# Reading a minibinder interface, one mutant at a time

The starting design was an 86-residue helical minibinder with no confidently predicted position on its target, a Bet v I/Major latex protein domain-containing protein from Venturia. The target sequence may represent just one domain. Every structure and binding outcome here came from computation, and none was measured.

Target: MTTKSTVKTALPKDLSPETLIAALHNHELYFKLSDPDVISTVLKSGDPSKIGEACVYTVTSKAHTADYQVTSQADGLDTKAAVKSPVGTLNITTKWRVADGTLKEDIEIEANFVMRKMAKGPTEKNAEETHRKFLVEVAKA

Starting design: SVEEIREIAERARALLTRFIEKAEEEEEEEEEEDDAFFDKYSPYFISQLRLLFYYENSGEADSARAKAYADAVEESEEEFEALLDQ

In silico complex, binder last:
Amino acid sequence: MTTKSTVKTALPKDLSPETLIAALHNHELYFKLSDPDVISTVLKSGDPSKIGEACVYTVTSKAHTADYQVTSQADGLDTKAAVKSPVGTLNITTKWRVADGTLKEDIEIEANFVMRKMAKGPTEKNAEETHRKFLVEVAKA
Amino acid sequence: SVEEIREIAERARALLTRFIEKAEEEEEEEEEEDDAFFDKYSPYFISQLRLLFYYENSGEADSARAKAYADAVEESEEEFEALLDQ
């Protein structure tokens, strides 16, 4: 059973889409901006410089350690992670795309009914915050 | 006691598992999850989730916080179970 969400962030007119895409291809930056409690990221497989190639990272934060699959795409980024909970696993898939002056993130949460309902709001809020953090980071460049 | 808190956590897992199974069986053809249904039961299962999360991710199972969560679960578990048996 899945819950689907879409988060859209309008880009400033003077922000280069190519620069934003390059920032999304920086996988370590992605982990840092999406989870402020990240302690370390370790590449386990894949070549992060190759478009379309799935890379697996072990990411350690204050709360947990988990494996993330991250794939750079020509116009964005795809991610997949399994999040453990006391009553089941949440499989979260995101697809980021930069087009038409917009950063769009499509989010899918596969889990039991309770965990999908509990996770939807916080996931959307974190996505909105992460989008803003990326825009700030790209502006520094 | 540590054993009492452990027993409460185990009962909480069982009740929450029953709720999840019941909810999924009754929600099979939903266009969108019924937020009113979820909100009606959320006071009960949030207490169970809070205890389980703390119990499984902390070495403080007998701490004051773990006891407070366990007490909250005990206060509501009979009512929650009665609702599940309907």

All swaps were made in the binder, and each mutant was compared with the parent, meaning the best design up to that point.

## 1. R13G and F45L

R13 in the binder's first helix became glycine, and F45 in its second helix became leucine. With the parent unplaced, neither had a known partner. Predicted binding weakened, and the mutant also lacked a reliable pose. Glycine tends to destabilize helices, which may have mattered, but the two swaps could not be judged separately.

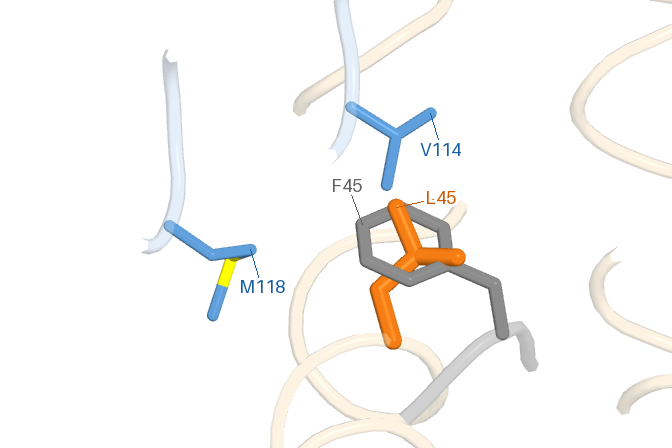
F45L near target V114 and M118, with the old side chain in gray, the new one in orange and target residues in blue. Throughout, dashed lines are the polar contacts of just the one model drawn; a bond that most other predictions lack is treated as absent in the text.

## 2. F19Y and E56D

F19 in the first helix gained a hydroxyl, and E56 in the second was shortened by one carbon. Neither had contacts that could be assigned. This variant was predicted to bind about as strongly as the parent, which was retained. These conservative swaps left the pose uncertain.

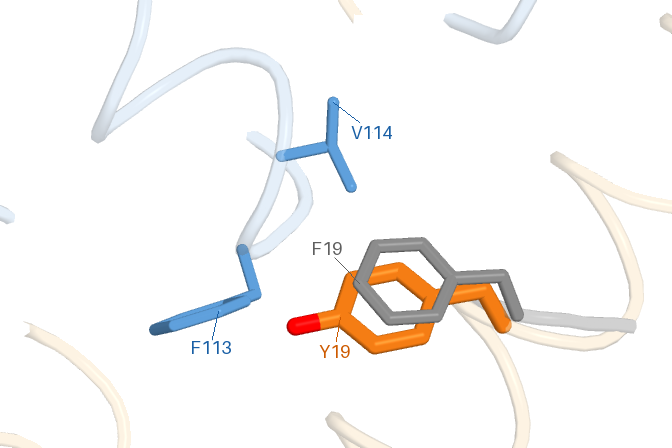
F19Y beside target F113 and V114.

## 3. E24M and F38L

This mutant removed a charge from the first helix and an aromatic ring from the second, again at positions without established partners. Modelled binding was lower. No trustworthy pose emerged, so there were no contacts to explain the decline.

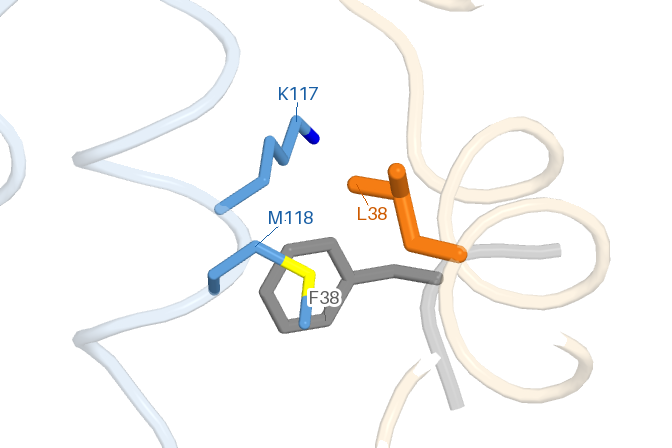
F38L near target K117 and M118, with the old binder laid onto the new pose.

## 4. R13F

R13, still without a defined partner, was swapped alone for phenylalanine. Predicted affinity moved downward, and the binder remained unplaced. A flexible, charged side chain apparently suited this position better than a rigid, oily ring, though the structure could not show why.

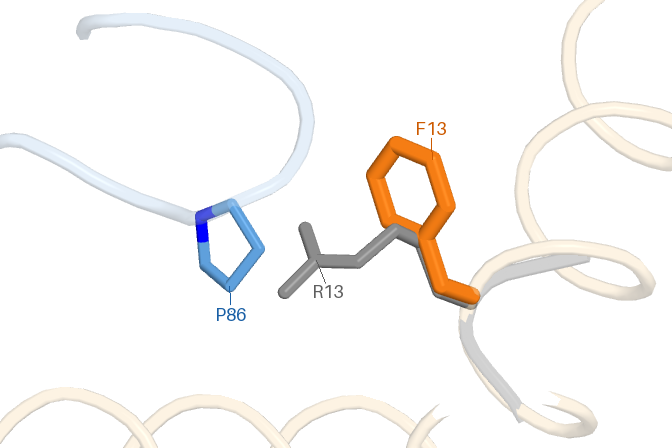
R13F near target P86, with the old binder laid onto the new pose.

## 5. T17L

The small, polar T17 in the first helix, which had no assignable contact, became leucine. I'd call T17L a predicted winner for binding the target. The complex now had a confident pose, with L17 resting against V87 in a target loop. Leucine probably offered that valine a better nonpolar surface, and it also favors helices more than threonine does. This mutant became the parent.

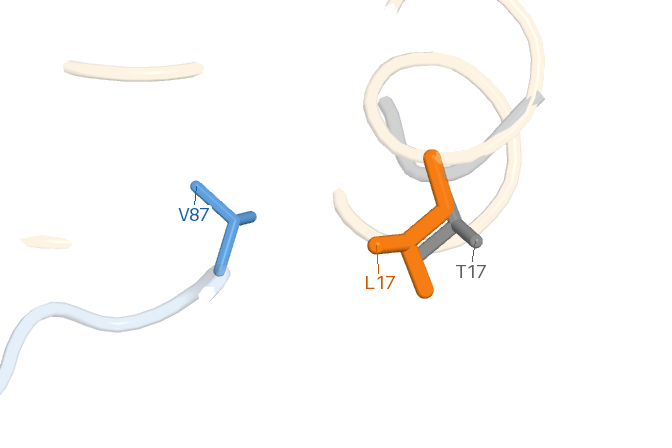
T17L beside target V87.

## 6. F45V and F53Y

Two phenylalanines in the second helix were swapped. F45 had leaned on target V114, while F53 had covered target S85, P86 and M115. Computed binding improved greatly, and both swaps were carried forward.

V45 still met V114, and Y53 kept S85 and P86 but left M115. Elsewhere, binder E24 gained contact with target F113, I46 with M118, and L49 with M115. Perhaps the smaller valine let the target's helix settle closer, or tyrosine suited the partly polar surface around S85. Neither swap was tested alone, so the credit belonged to the pair.

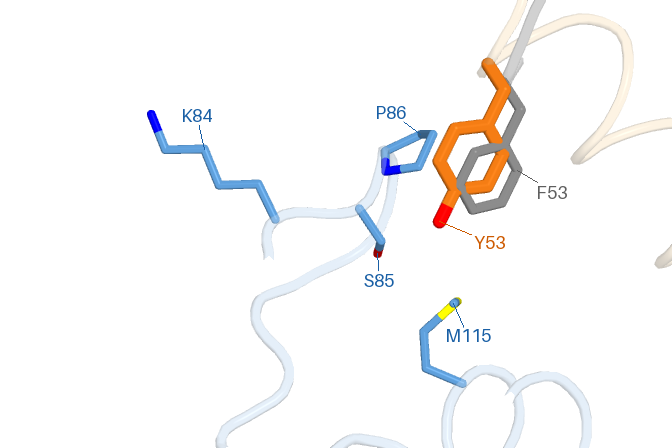
F53Y among target K84, S85, P86 and M115.

## 7. A23L and E24D

In the first helix, A23 had touched target F113. Its neighbor E24 had lain against N112 and F113 and hydrogen-bonded to the F113 backbone. The double variant was predicted to bind far less strongly.

L23 still reached F113, but D24 only grazed it and lost the hydrogen bond. Binder F19 and F37 also let go of F113, while F38 picked up target V114 and V45 shifted from V114 to M118. Enlarging one side chain while shortening the next seemed to disturb the fit around F113.

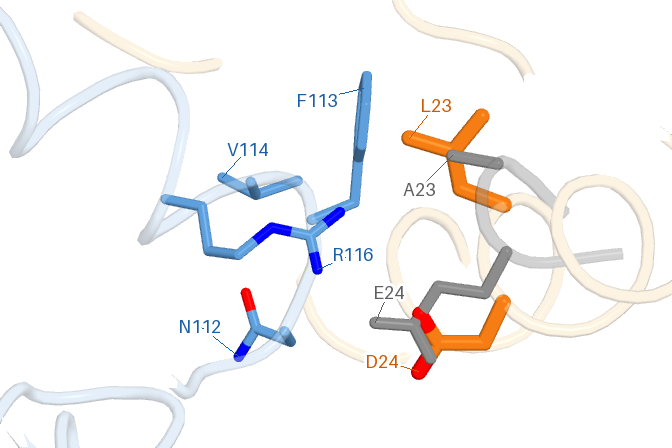
E24D and A23L around target N112, F113, V114 and R116.

## 8. D34L

D34, in the second helix, had bordered the ring of target F113 and was swapped for leucine. Modelled binding was much lower.

L34 touched F113 too, but binder F19 lost that ring, and E24 lost both its contact with target N112 and its backbone hydrogen bond. Leucine beside phenylalanine looks attractive on paper. Here it may have nudged F113 away from its other partners.

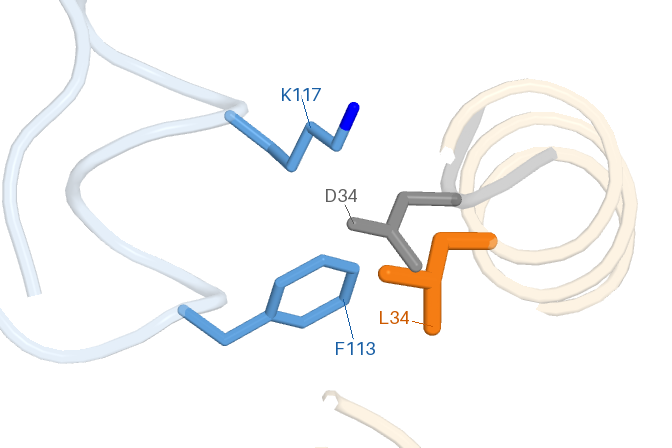
D34L beside target F113 and K117.

## 9. A23L

The alanine touching target F113 was enlarged again, this time with E24 left in place. Predicted affinity fell sharply.

L23 kept the contact, and binder F38 and V45 gained target V114 and M118, respectively. However, F19 separated from F113, and E24 lost N112 and its hydrogen bond. A23L alone was therefore enough for a large drop like that of mutant 7. Alanine probably left room that the target's ring needed.

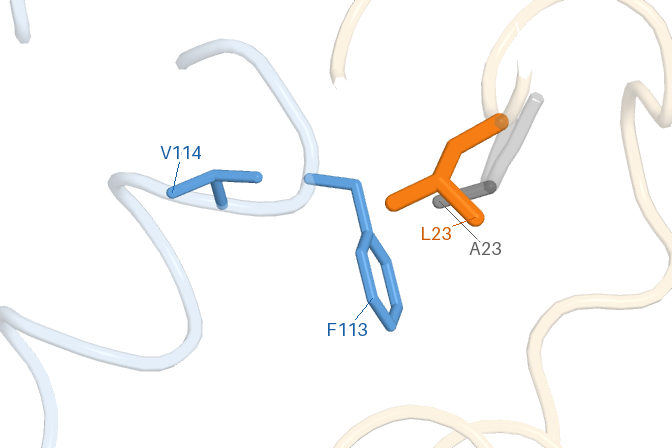
A23L beside target F113 and V114.

## 10. E24R

E24, which had met target N112 and hydrogen-bonded to the F113 backbone, had its charge reversed. I'd call E24R a loser for predicted binding.

R24 found no stable partner, and binder D34 slipped off F113. Binder E33 gained a hydrogen bond to target T3 and salt bridges to R116 and K117, but these did not compensate. Arginine likely could not replace a carboxylate as an acceptor for the backbone, and nearby target R116 may have repelled it.

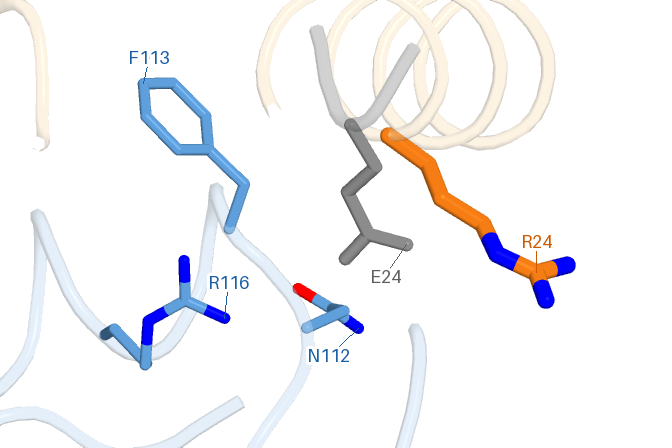
E24R near target N112, F113 and R116.

## 11. F38M

F38 in the second helix had spanned target F113, K117 and M118 before its swap to methionine. The computed binding weakened relative to the parent.

M38 reached the same residues, but binder F19 lost F113, and V45 traded V114 for M118. A flexible chain probably supported this patch less well than a broad, flat ring, even with the same neighbors.

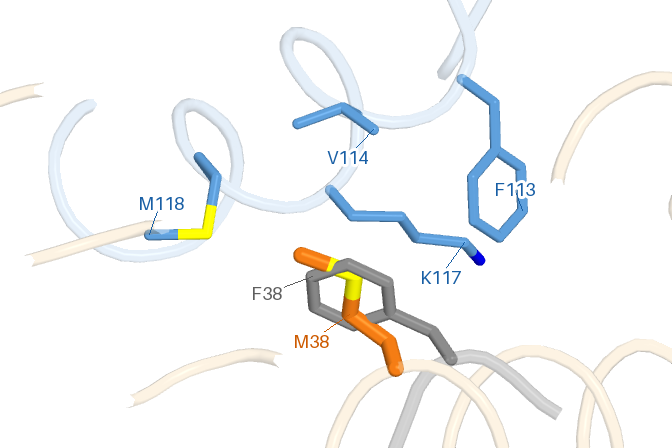
F38M among target F113, V114, K117 and M118.

## 12. F38Y and L52V

F38, the partner of target F113, K117 and M118, gained a hydroxyl. Further along the second helix, L52, which had rested on target P86, shrank to valine. This variant was expected to bind far less strongly.

The model could no longer place the binder with confidence. The hydroxyl may have crowded a nonpolar patch, or valine may have fallen short of P86, but neither effect was isolated.

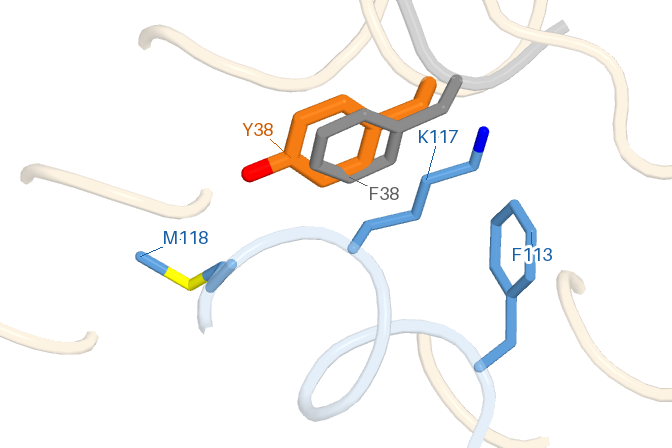
F38Y beside target F113, K117 and M118.

## 13. D34A

D34, at the edge of target F113, was trimmed to alanine. For D34A, predicted binding was lower.

A34 still touched F113, yet binder F19 and F37 no longer did. Since both leucine and alanine fared worse than aspartate, bulk alone could not be the explanation. Aspartate's shape, or its charge near the target's basic residues, may have helped position the ring.

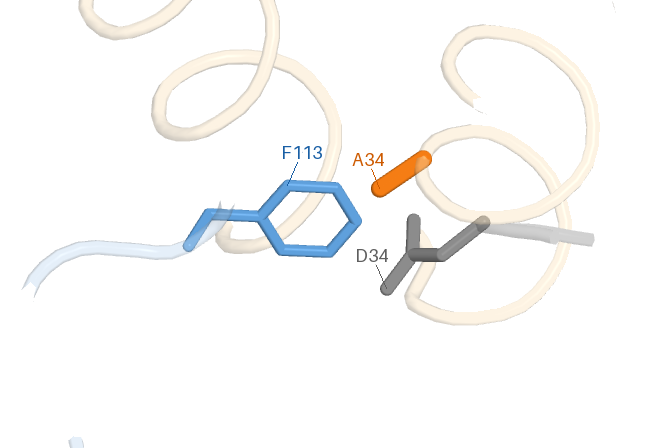
D34A beside target F113, with the old binder laid onto the new pose.

## 14. E24D

E24 was shortened with A23 left intact. The glutamate had lain along target N112 and F113 while hydrogen-bonding to the latter's backbone. Under E24D, modelled affinity moved downward.

D24 preserved the hydrogen bond but lost the snug contact with both residues. Together with the methionine and arginine mutants, this suggested that the position needed both a carboxylate and glutamate's length.

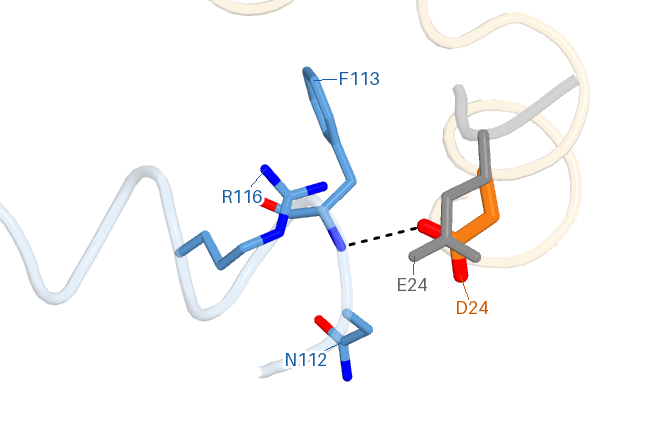
E24D near target N112, F113 and R116.

## 15. R13K and Y53K

R13 had hydrogen-bonded to the backbone of target P86, and Y53 had lain across S85 and P86. Both became lysine. I'd call the pair a predicted loser against the parent.

K13 kept the hydrogen bond, while K53 held P86 but lost S85. A thin, charged chain may cover this surface less well than tyrosine, although R13K could also have contributed.

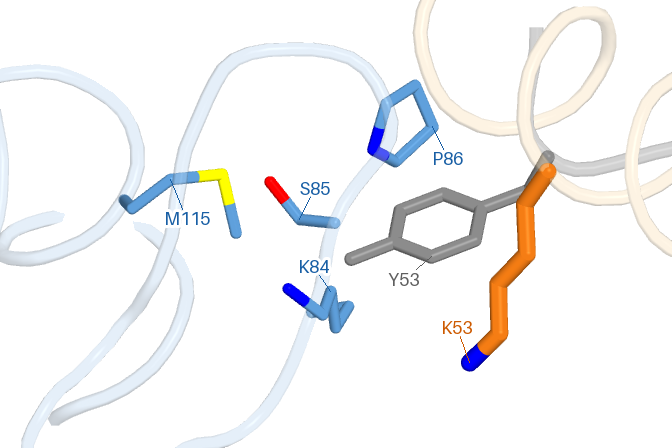
Y53K among target K84, S85, P86 and M115.

## 16. R13M and I46A

Methionine replaced R13, the hydrogen-bond donor to target P86. Alanine replaced I46, which had pressed against target M118 from the second helix. Predicted binding weakened greatly.

M13 lay against P86 and V87, but its side chain could not donate that bond. A46 scarcely reached M118, and binder V45 moved from V114 to M118. Losing a polar anchor and thinning the hydrophobic contact were both plausible costs, and their shares remained unknown.

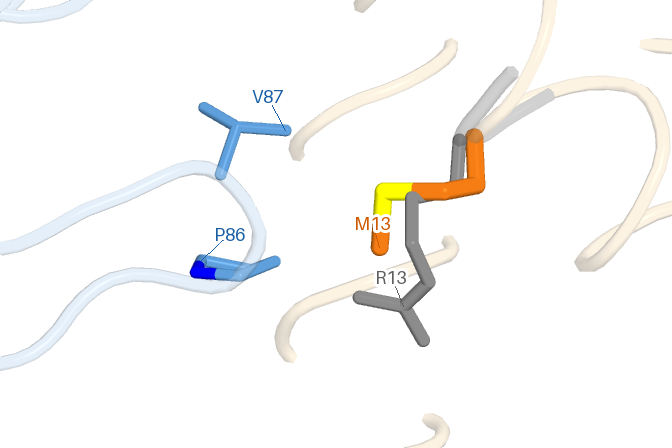
R13M beside target P86 and V87.

## 17. R13K and Y53W

Lysine again replaced R13, which had bonded to the target's P86 backbone, while tryptophan replaced Y53 over S85 and P86. The variant was predicted to bind less strongly.

K13 kept the bond and W53 kept both partners, so the contacts did not explain the decline. Because mutant 15 shared R13K, that swap might have been responsible in both cases, but it was never tested alone.

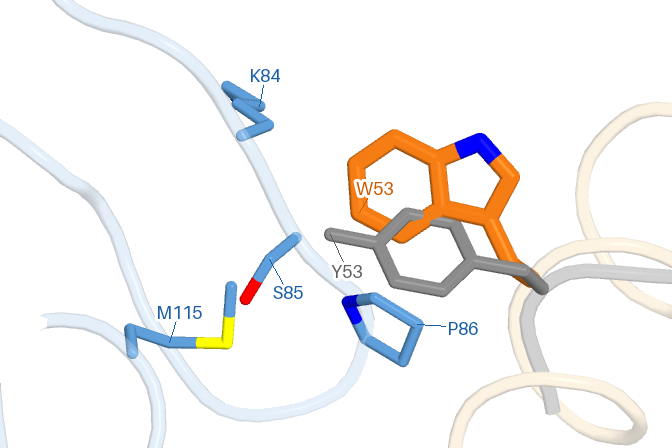
Y53W among target K84, S85, P86 and M115.

## 18. F38R

F38, set against target F113, K117 and M118, became arginine. Computed binding was far lower.

R38 merely brushed K117. Binder D34 and F37 gained contact with that lysine, D34 through a salt bridge as well, but F19 and D34 lost F113, and E24 lost N112. A positive charge likely fit poorly in a nonpolar patch beside a lysine. Every mutant that replaced F38 had fared worse than its parent.

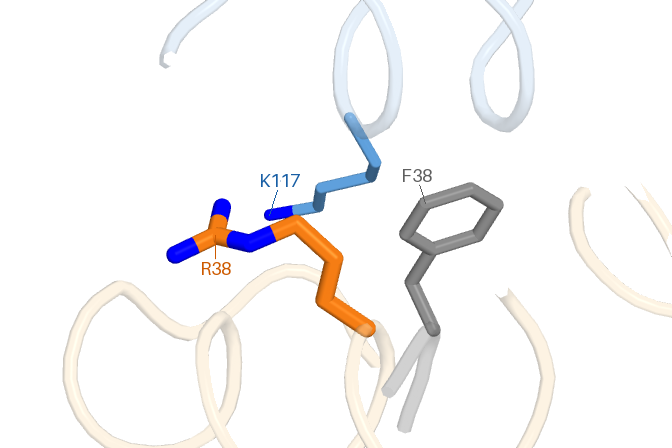
F38R near target K117, with the old binder laid onto the new pose.

## 19. S63T

S63, in a binder loop with no persistent target contact, became threonine. Predicted affinity hardly moved, and the parent was retained. T63 also stayed clear of the target, so its extra methyl group probably had little to act on.

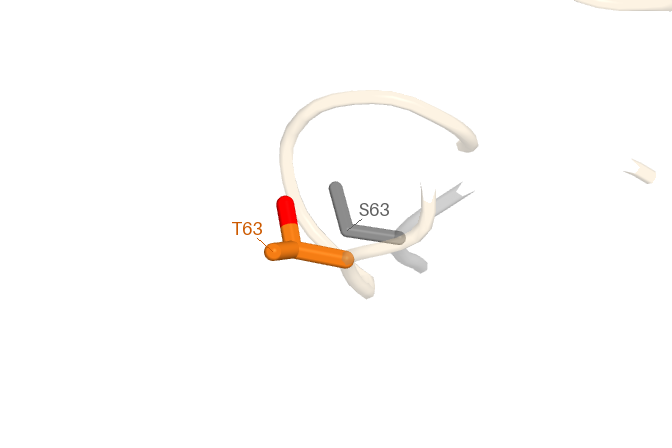
S63T, with no target residue close enough to be drawn.

## What the predictions favor

The best design was mutant 6, carrying T17L, F45V and F53Y. It had a confidently modelled interface and was predicted to bind far better than the start.

Final design: SVEEIREIAERARALLLRFIEKAEEEEEEEEEEDDAFFDKYSPYVISQLRLLYYYENSGEADSARAKAYADAVEESEEEFEALLDQ

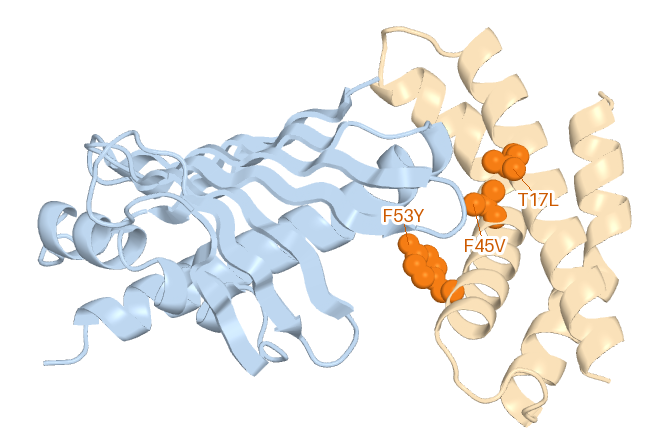
The final complex, with the target in pale blue, the binder in pale orange and the side chains that differ from the start as orange spheres.

The predictions favor a close fit around target F113, supplied by binder F19, A23, E24, E27, D34, F37 and F38. Position 23 should stay small. Position 24 suits a glutamate that reaches the target backbone, 34 suits aspartate, and 38 suits phenylalanine.

The rest of that target helix, at V114, M115 and M118, takes nonpolar side chains from binder F19, I20, V45, I46 and L49. Its basic residues R116, K120 and K117 pair with binder E27, E31 and D35, respectively, though those salt bridges were never tested by swapping their acids.

At target S85 to V87, the models favor leucine at binder position 17 against V87, supported by L16 and I20. Binder L52, Y53 and E56 cover P86, and R13 donates a hydrogen bond to its backbone. V45 and Y53 are best kept together, since their predicted benefit was seen as a pair.

The predictions argue against extra bulk at 23, nonpolar replacements at 34, and positive charge at 24 or 38. Above all, they disfavor swaps that loosen the grip on target F113, even when new salt bridges form elsewhere.